Substitutions in a minibinder against a TetR family transcriptional regulator from Glycomyces

Target, a TetR family transcriptional regulator from Glycomyces: MPTDRRTQLLDTAIAVIAEHGLRGLTHRAVQDAAGLPHGSVTYYFRTRYELLLAVVERITEVDRERALPAVNRAVRALAADRDRPDPAGIAAMLRGWWTDSRQLLLARFELELAGARDPAVREAMARCGTEFRDLAELVAVQAGSADPAFDARVIAALVDGLMFDFVTRGGLSAAHLEEGVRRALDLPR
Binder, starting design of 66 residues: SFEEEIEKSDRELERILEIFRKFGRNLPDEEEVRRSLEEIKERSTSPEELRRRAQDLFADVISSFA

A model of the two together, with the target as the first chain:
């Protein structure tokens, strides 16, 4: 599916943040990285702030889309045999997602840290966290949780920590990631 | 108890549908899903059967928006 120019620029901006940090995000940096003429980025985003908020929304959308297969895998496994979910299959899907999205996830963590000092960034990034908890809540419901909203927060925090470790330090071995997933699926029980 | 499981399944369905609406993609036919849950409530003979059948329905609903 061809990506429209606006989306292409946002994905380029994400790569700029991943490689150079948030301070590196400028209209010029994005147009240079995309190989486009002066004014190409300004056409879609008048200010750096408008660009930044659009990047946050793009990250939120892509994260949701790429997390869903792992959620669906967990939900289906729990429906088939609640006592023996498929942590190996889920772990493989998580690792695949994180490998394919490493730049996007690095940019996400950069923006989360920026939110500590910038209320507008914090507000924008809060939706990303809320959507992750919603996805985790679907898993918690399927696991039979007595308190799905709480268990979703705990599961999401565990996955966030594993994801941070993966993109910054190489992450857990396949066997340890599988064990981490198994423990996460046991939390709502 | 059977009544507790009925109330739990109703709350869980409403939460799942709320999440679907928030994401705005491939929304399920909510009336059909609700009807299916009502049939499960009527036909189940124990809280354990109700829970199992409701969770099967929920898994199908959740998978449909992926």
């Amino acid at each position: 599916m061809p990506t429209d120019r606006r989306t292409q620029l946002l994905d380029t901006a994400i790569a700029v943040i991943a490689e150079h940090g948030l301070r590196g995000l400028t209209h010029r940096a994005v147009q240079d990285a995309a190989g486009l003429p002066h004014g190409s980025v300004t056409y879609y985003f008048r200010t750096r702030y408008e660009l930044l908020l659009a990047v946050v929304e793009r990250i939120t959308e892509v994260d949701r889309e790429r997390a869903l297969p792992a959620v669906n895998r967990a939900v289906r496994a729990l429906a088939a045999d609640r006592d023996r979910p498929d942590p190996a299959g889920i772990a493989a899907m998580l690792r695949g997602w994180w490998t394919d999205s490493r730049q996007l996830l690095l940019a996400r963590f950069e923006l989360e840290l920026a939110g500590a000092r910038d209320p507008a960034v914090r507000e924008a990034m809060a939706r990303c966290g809320t959507e992750f908890r919603d996805l985790a809540e679907l898993v918690a419901v399927q696991a039979g949780s007595a308190d799905p909203a709480f268990d979703a927060r705990v599961i999401a925090a565990l996955v966030d920590g594993l994801m941070f470790d993966f993109v910054t330090r190489g992450g857990l071995s396949a066997a340890h990631l599988e064990e981490g997933v198994r423990r996460a699926l046991d939390l709502p029980r | 108890s059977f009544e507790e499981e009925i109330e739990k399944s109703d709350r869980e369905l409403e939460r799942i549908l709320e999440i679907f609406r928030k994401f705005g993609r491939n929304l399920p036919d909510e009336e059909e899903v609700r009807r299916s849950l009502e049939e499960i409530k009527e036909r189940s003979t124990s809280p354990e059967e109700l829970r199992r059948r409701a969770q099967d329905l929920f898994a199908d609903v959740i998978s449909s928006f992926a």

TetR family proteins are typically DNA-binding regulators, many of which respond to small molecules. The binder sat on a mostly helical surface of the target, running from Arg64 to Ala79 and from Thr130 to Gln142, with Arg82, Pro148 and the loop at Gly144 to Ala146 at one edge. This surface mixes nonpolar residues (Leu68, Val71, Val75, Leu138, Val141) with acidic ones (Glu65, Asp134, Glu137) and basic ones (Arg64, Arg76, Arg82).

The binder touched it with its first and third helices and nearby loops. On helix 1, binder Arg15 paired with target Asp134 and Glu137, and binder Lys22 with Asp134, while binder Ile16 and Ile19 lay against target Leu138. On helix 3, binder Ile62 met target Val75 and Leu138. Structures and outcomes alike, whether up, down or level, are computed estimates, not laboratory measurements. Each candidate below was built on the current lead, which at first was the starting design.

The first candidate carried D60S. Predicted affinity stayed about the same, so the current lead was kept. Position 60 is on helix 3, where the binder's aspartate had formed a salt bridge with target Arg76. Serine has no charge to pair with the arginine and made no steady contact with the target. The salt bridge may therefore have contributed little to the predicted binding.

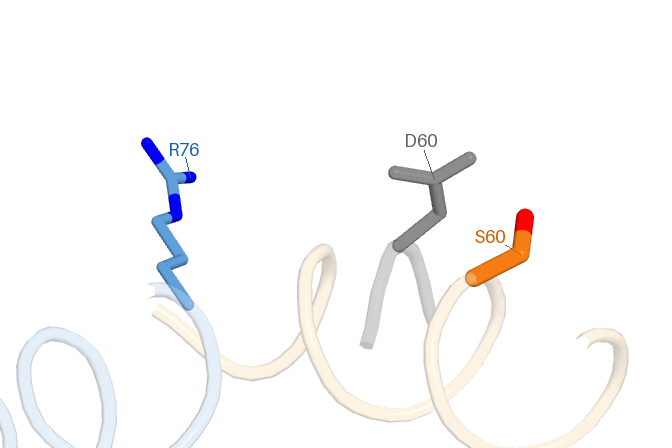
D60S near target Arg76, with the old side chain in gray, the new one in orange and the target in blue. Here and below, any dashes link polar atoms that lie close in one sampled model; the description keeps to bonds found in a majority of the models.

The next candidate carried Q55L. It was more likely to bind than the current lead, by the model, and became the new lead. On helix 3, the side chain of binder Gln55 had hydrogen-bonded to the backbone of target Val141 and Gln142. Leu55 gave up those bonds but lay against target Arg82, and its own backbone kept a hydrogen bond to Gln142. The likely reason is that a nonpolar side chain suits this spot better than a polar one.

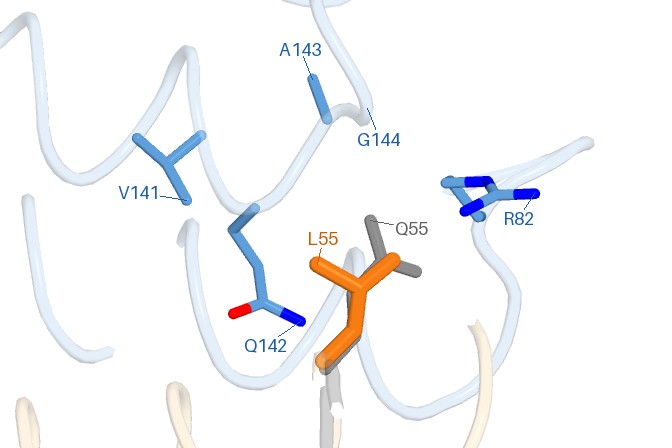
Q55L beside target Arg82, Val141, Gln142, Ala143 and Gly144.

Three substitutions came together next: I19V, K22L and F58W. Predicted binding was weaker than the current lead's, and none was carried forward. On helix 1, Val19 still touched target Asp134 and Leu138, as the binder's isoleucine had. Leu22 lost the salt bridge from binder Lys22 to target Asp134 and kept only a marginal contact there. On helix 3, Trp58 gained contact with target Val141. The lost charge pairing is a plausible cause, but the group does not isolate it.

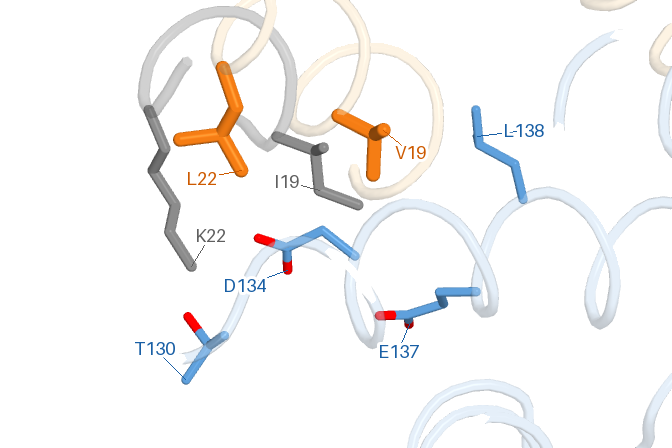
I19V and K22L near target Thr130, Asp134, Glu137 and Leu138.

Another candidate combined K22Q, A59S and D60N. Predicted affinity decreased, and the current lead stayed in place. Gln22, being uncharged, could not replace the salt bridge from binder Lys22 to target Asp134. On helix 3, the backbone of binder Ala59 had hydrogen-bonded to target Gln142, whereas Ser59 was only marginally in contact. Asn60 gained a hydrogen bond to target Arg82. The whole binder also shifted, bringing binder Ile16 against target Val141 and taking binder Glu12 away from it, so no single substitution can be blamed.

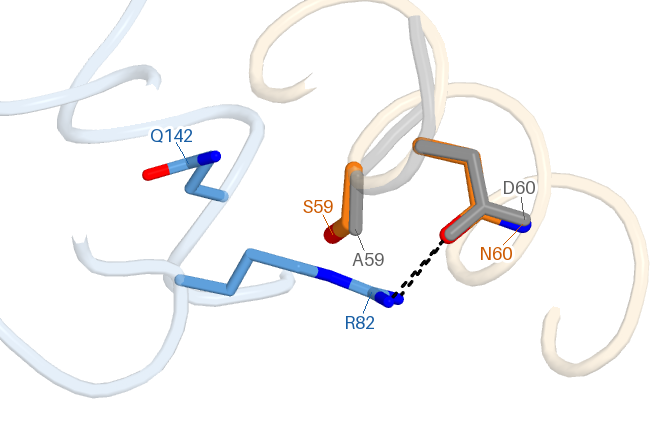
A59S and D60N near target Arg82 and Gln142, with the old binder laid onto the new pose.

E12D, I19V and F58E were then tried as a set. The candidate was less likely to bind than the current lead, by the model, and was set aside. On helix 1, Asp12 kept the contact with target Val141, and Val19 kept those with target Asp134 and Leu138. Glu58, on helix 3, was as marginal to target Val141 and Gln142 as the phenylalanine before it. Elsewhere, the backbone hydrogen bond from binder Ala59 to target Gln142 was lost. The contacts do not show which substitution mattered.

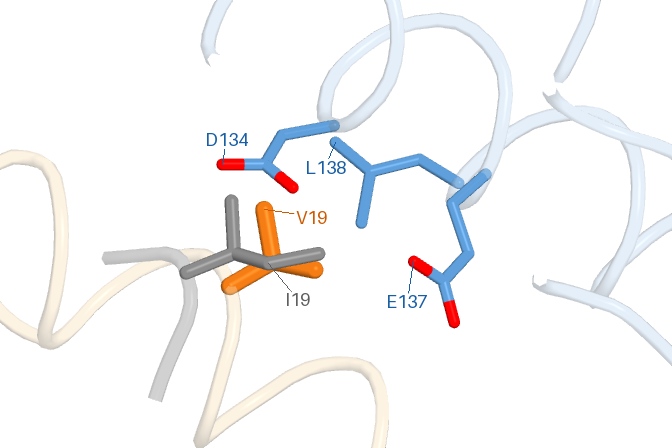
I19V near target Asp134, Glu137 and Leu138.

I19R was tested alone. Predicted binding was far weaker, and the current lead was unchanged. Binder Ile19 had rested on target Asp134 and Leu138. Arg19 instead formed a salt bridge with target Glu137, while binder Arg15 lost its own salt bridge with Asp134. The new charge pair probably did not make up for the nonpolar contact lost at Leu138.

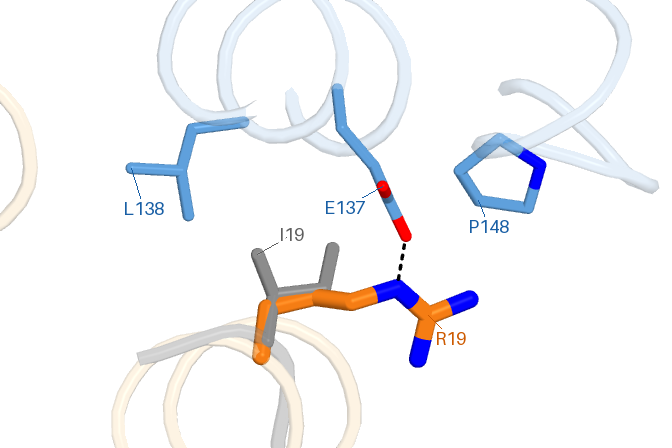
I19R near target Glu137, Leu138 and Pro148, with the old binder laid onto the new pose.

The following candidate carried D56I. Its predicted affinity was lower than the current lead's, so it was not adopted. Binder Asp56, on helix 3, had been only marginally close to target Ala79, and Ile56 made no steady contact at all. Binder Phe58 even gained contact with target Val141. These contacts do not explain the drop.

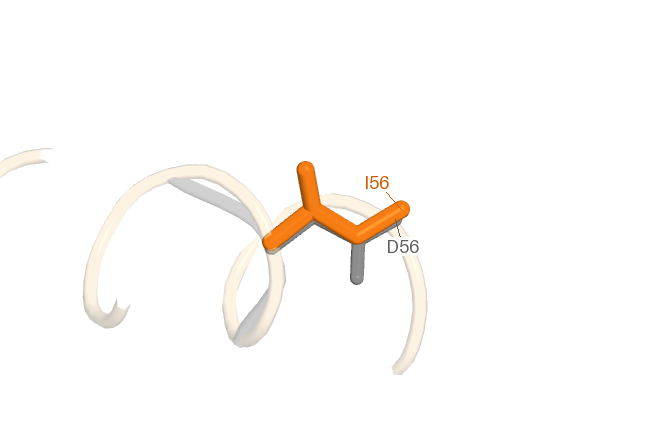
D56I, with the old binder laid onto the new pose and no target residue close enough to be drawn.

F65I was the next substitution. By the model, this candidate was more likely to bind, and it became the current lead. Position 65 is near the end of helix 3. Binder Phe65 had only grazed target Leu68, and Ile65 made no steady contact with the target. Meanwhile binder Arg25 came to lie against Leu68, and binder Phe58 against target Val141. Perhaps the smaller isoleucine left more room for Arg25, though that is only an inference.

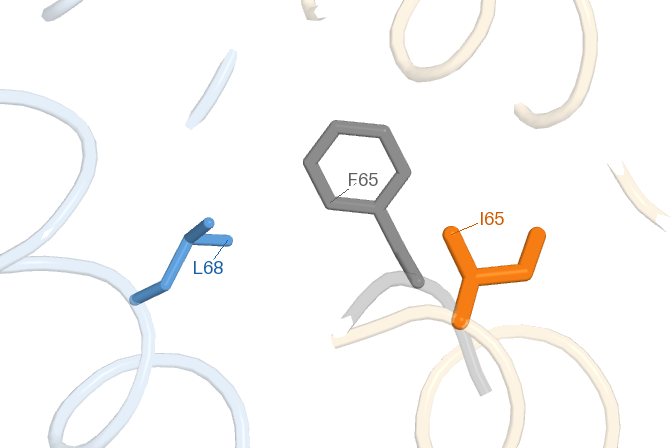
F65I near target Leu68.

A66T followed, in the loop at the binder's end. Predicted binding was about as strong as before, and the current lead was retained. Binder Ala66 had touched target Asn72. Thr66 kept that contact, added a hydrogen bond to Asn72 and reached target Leu68 as well. Why these extra contacts brought no predicted gain is not clear from the structure.

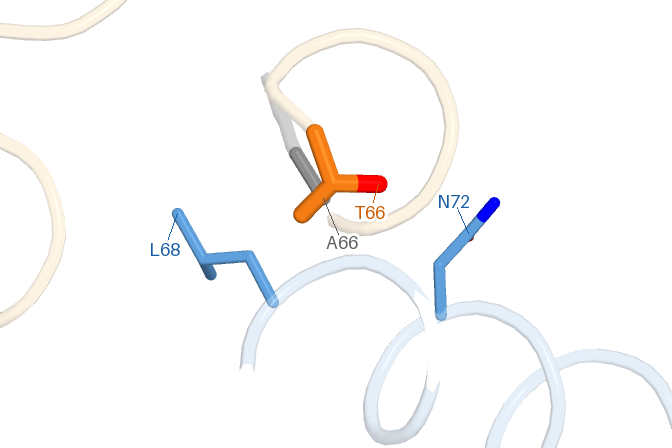
A66T near target Leu68 and Asn72.

R15Y, I16A and F58I were made together. The candidate was far less likely to bind, by the model, and was dropped. In the current lead, binder Arg15 held salt bridges with target Asp134 and Glu137, binder Ile16 rested on target Leu138, and binder Phe58 on target Val141. With the three changes, the model no longer settled on a placement it could trust, so there are no new contacts to compare. Tyrosine cannot supply arginine's positive charge, which may be part of the cause, but the three effects cannot be separated.

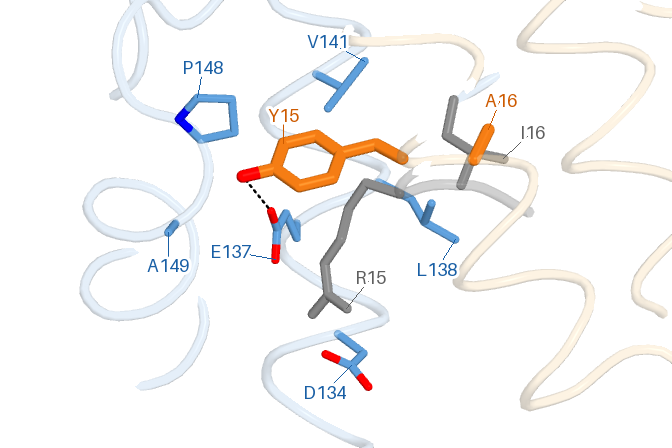
R15Y and I16A near target Asp134, Glu137, Leu138, Val141, Pro148 and Ala149.

F23H was tried by itself. Predicted affinity was about level with that of the current lead, which stayed as it was. Near the end of helix 1, binder Phe23 had lain against target Arg64, Glu131 and Leu135, and His23 kept only Arg64. The binder shifted too: binder Glu12 gained a salt bridge with target Arg82, while binder Arg15 lost the one with target Asp134. Gains and losses may simply have cancelled out.

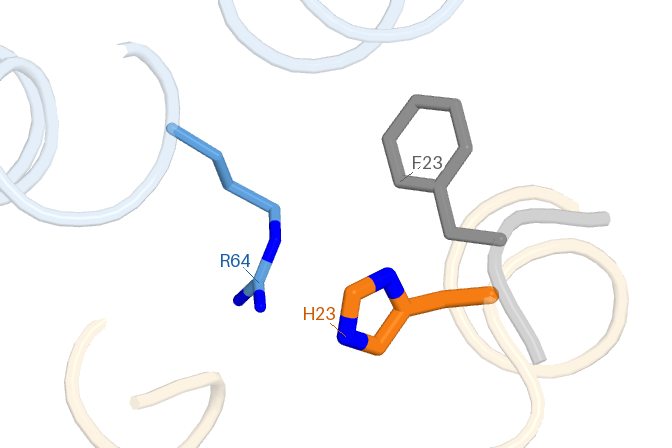
F23H near target Arg64, with the old binder laid onto the new pose.

The next candidate carried I62H. Predicted binding was weaker, and the current lead was kept. Binder Ile62, on helix 3, sat against target Val75 and Leu138. His62 held both contacts and added a hydrogen bond to target Asn72, but binder Arg25 lost its contact with target Leu68, and binder Arg51 its contact with target Gly144. Histidine is also more polar than isoleucine, which may suit two nonpolar neighbors less well.

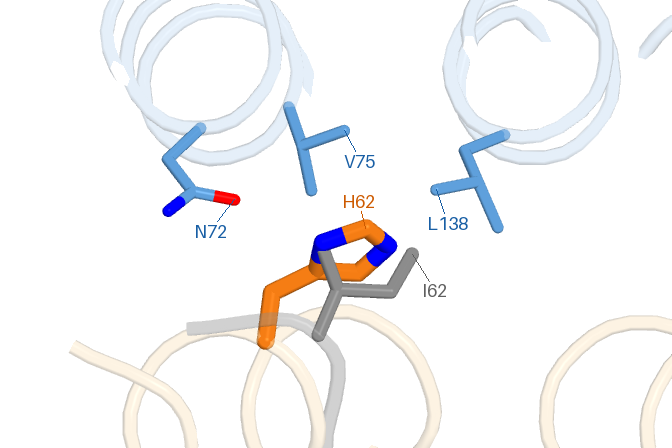
I62H near target Asn72, Val75 and Leu138.

F23L, S63T and A66L were introduced together. The candidate was more likely to bind than the current lead, by the model, and all three were carried forward in a new lead. On helix 1, Leu23 kept contact with target Arg64 but not with Glu131 or Leu135. On helix 3, Thr63 gave up a hydrogen bond from binder Ser63 to target Asn72 and touched target Val75 and Arg76 instead. In the end loop, Leu66 kept Asn72 and added target Leu68 and Val71. That extra nonpolar contact is a plausible source of the gain, but the group does not prove it.

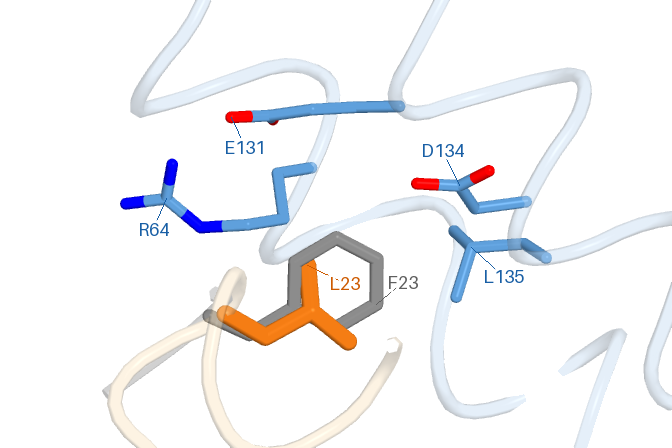
F23L near target Arg64, Glu131, Asp134 and Leu135.

L55Y came next. Predicted affinity decreased, and the current lead was not replaced. Binder Leu55 had rested on target Arg82 and Val141. Tyr55 kept Arg82 and the backbone hydrogen bond to target Gln142, but exchanged Val141 for target Gly144. Binder Lys8 also lost a hydrogen bond to the backbone of target Ser145. Tyrosine is larger and more polar than leucine, so it may fit less well beside Val141.

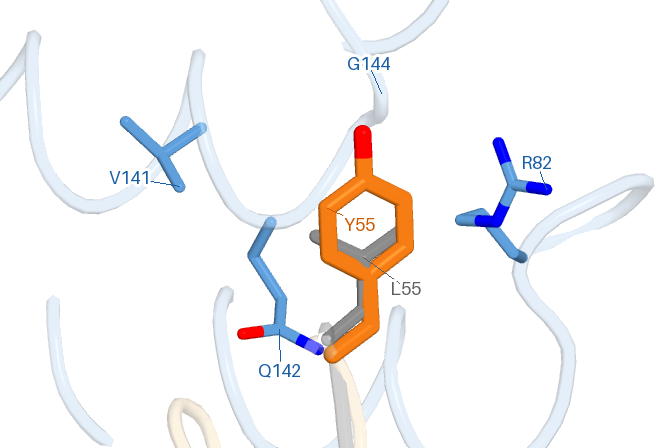
L55Y near target Arg82, Val141, Gln142 and Gly144.

E12D was then tested alone. Predicted binding was about the same, and the current lead remained. On helix 1, Asp12 kept the contact that binder Glu12 had made with target Val141. Binder Leu55 moved its contact from Val141 to target Gln142. Both residues carry a negative charge and differ modestly in size, which fits the small effect.

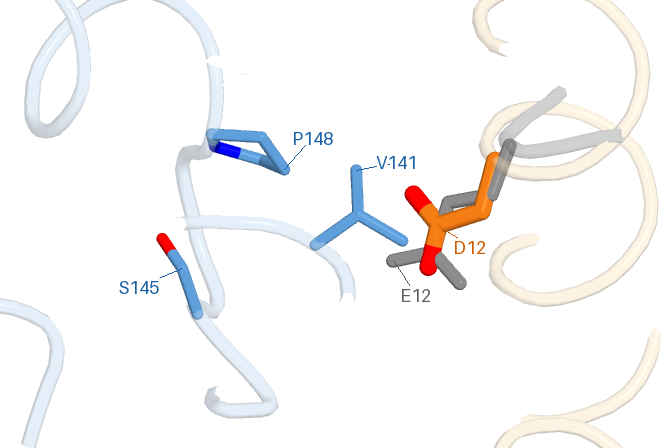
E12D near target Val141, Ser145 and Pro148.

The next candidate carried I62L. It was less likely to bind, by the model, and the current lead stood. Leu62 touched target Val75 and Leu138, just as binder Ile62 had. Binder Leu23 gained target Leu135, while binder Phe20 lost its contact with Leu138. The two side chains are equally nonpolar and differ mainly in shape, so the fit may matter here, although the contacts alone do not settle it.

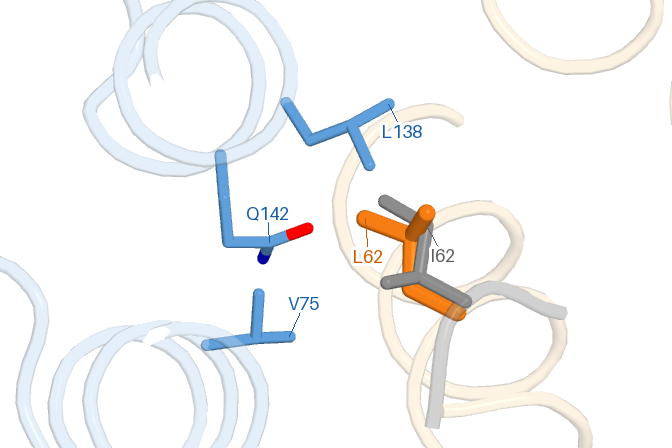
I62L near target Val75, Leu138 and Gln142.

E12G, L23W and F58H formed another set. Predicted binding was far weaker, and the current lead was kept. Gly12 has no side chain and was left only marginally near target Val141. Trp23 touched target Arg64, Leu68 and Leu135, more than binder Leu23 had, and His58 gained contact with Val141. However, binder Leu55 lost Val141, and binder Thr63 lost target Val75. The wider reach of tryptophan did not rescue the set, and the cause cannot be assigned to one change.

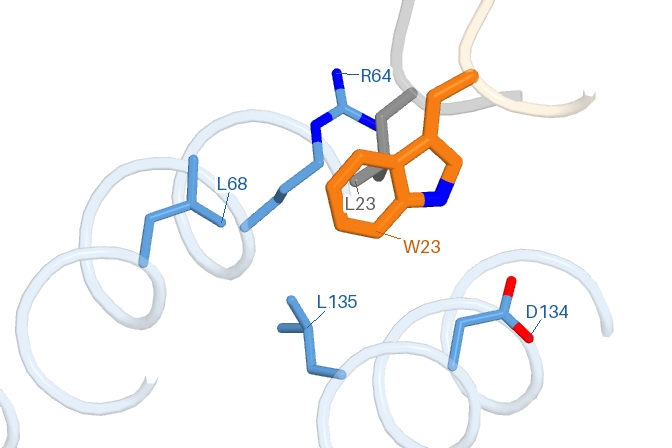
L23W near target Arg64, Leu68, Asp134 and Leu135.

L55Q put the original residue back at position 55. Predicted affinity fell by a large margin, and the current lead was unchanged. Gln55 kept the backbone hydrogen bond to target Gln142 but lost the side-chain contacts that binder Leu55 had made with target Arg82 and Val141. This agrees with the earlier gain from Q55L and again suggests that a nonpolar side chain is favored here.

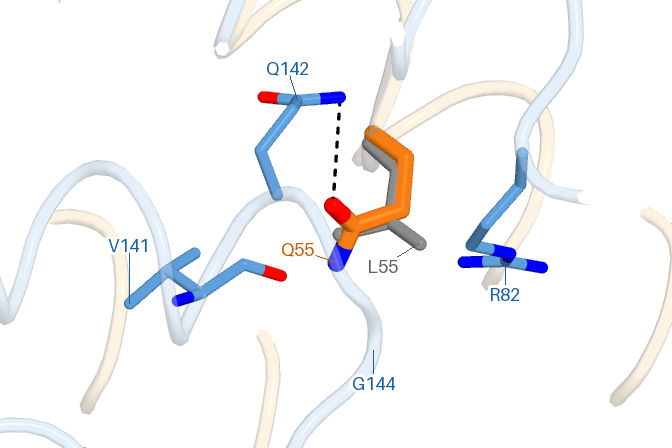
L55Q near target Arg82, Val141, Gln142 and Gly144.

That was the last candidate. The best design overall was the one that added F23L, S63T and A66L to Q55L and F65I, and its predicted binding was far stronger than that of the starting design.

Final design: SFEEEIEKSDRELERILEIFRKLGRNLPDEEEVRRSLEEIKERSTSPEELRRRALDLFADVITSIL

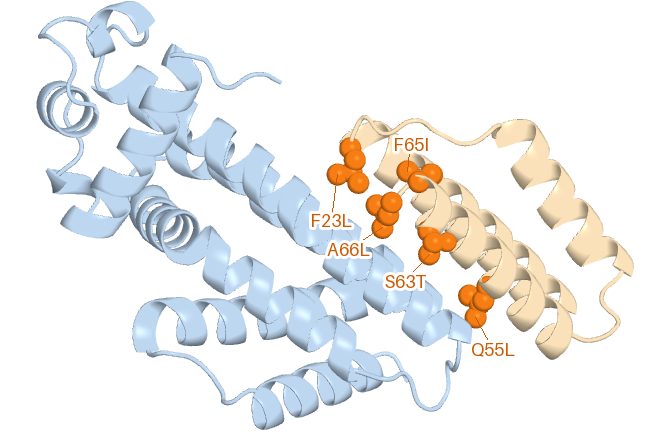
The whole final complex, with the target in pale blue, the binder in pale orange and the side chains that differ from the start as orange spheres.

For this target, the predictions favored a binder with a nonpolar core and a few well-placed charges. Position 55 gave the clearest lesson: leucine, beside target Arg82 and Val141, was preferred to tyrosine and strongly preferred to glutamine. At position 62, against target Val75 and Leu138, isoleucine did better than histidine or leucine. Position 19 should stay nonpolar, since arginine was strongly disfavored; valine appeared only in weaker groups, so its own effect is unknown.

At the edge near target Leu68, Val71 and Asn72, leucine at position 66 looked promising, whereas threonine changed little. Leucine at 23 and threonine at 63 arrived in the same group, so their separate worth is unproven. Isoleucine at 65 helped without steady contact of its own, a reminder that a side chain can matter through its neighbors.

The basic residues Arg15 and Lys22 face target Asp134, and Arg15 also meets Glu137. Keeping them is the cautious choice, because uncharged replacements appeared only in groups that lost ground. Position 58 also calls for caution, as every group that replaced its phenylalanine did worse. Positions 12 and 60 seemed more tolerant: aspartate at 12 and serine at 60 each made little difference alone. The main things to avoid are a polar side chain at 55, a charge at 19, and the assumption that more contacts must mean stronger predicted binding.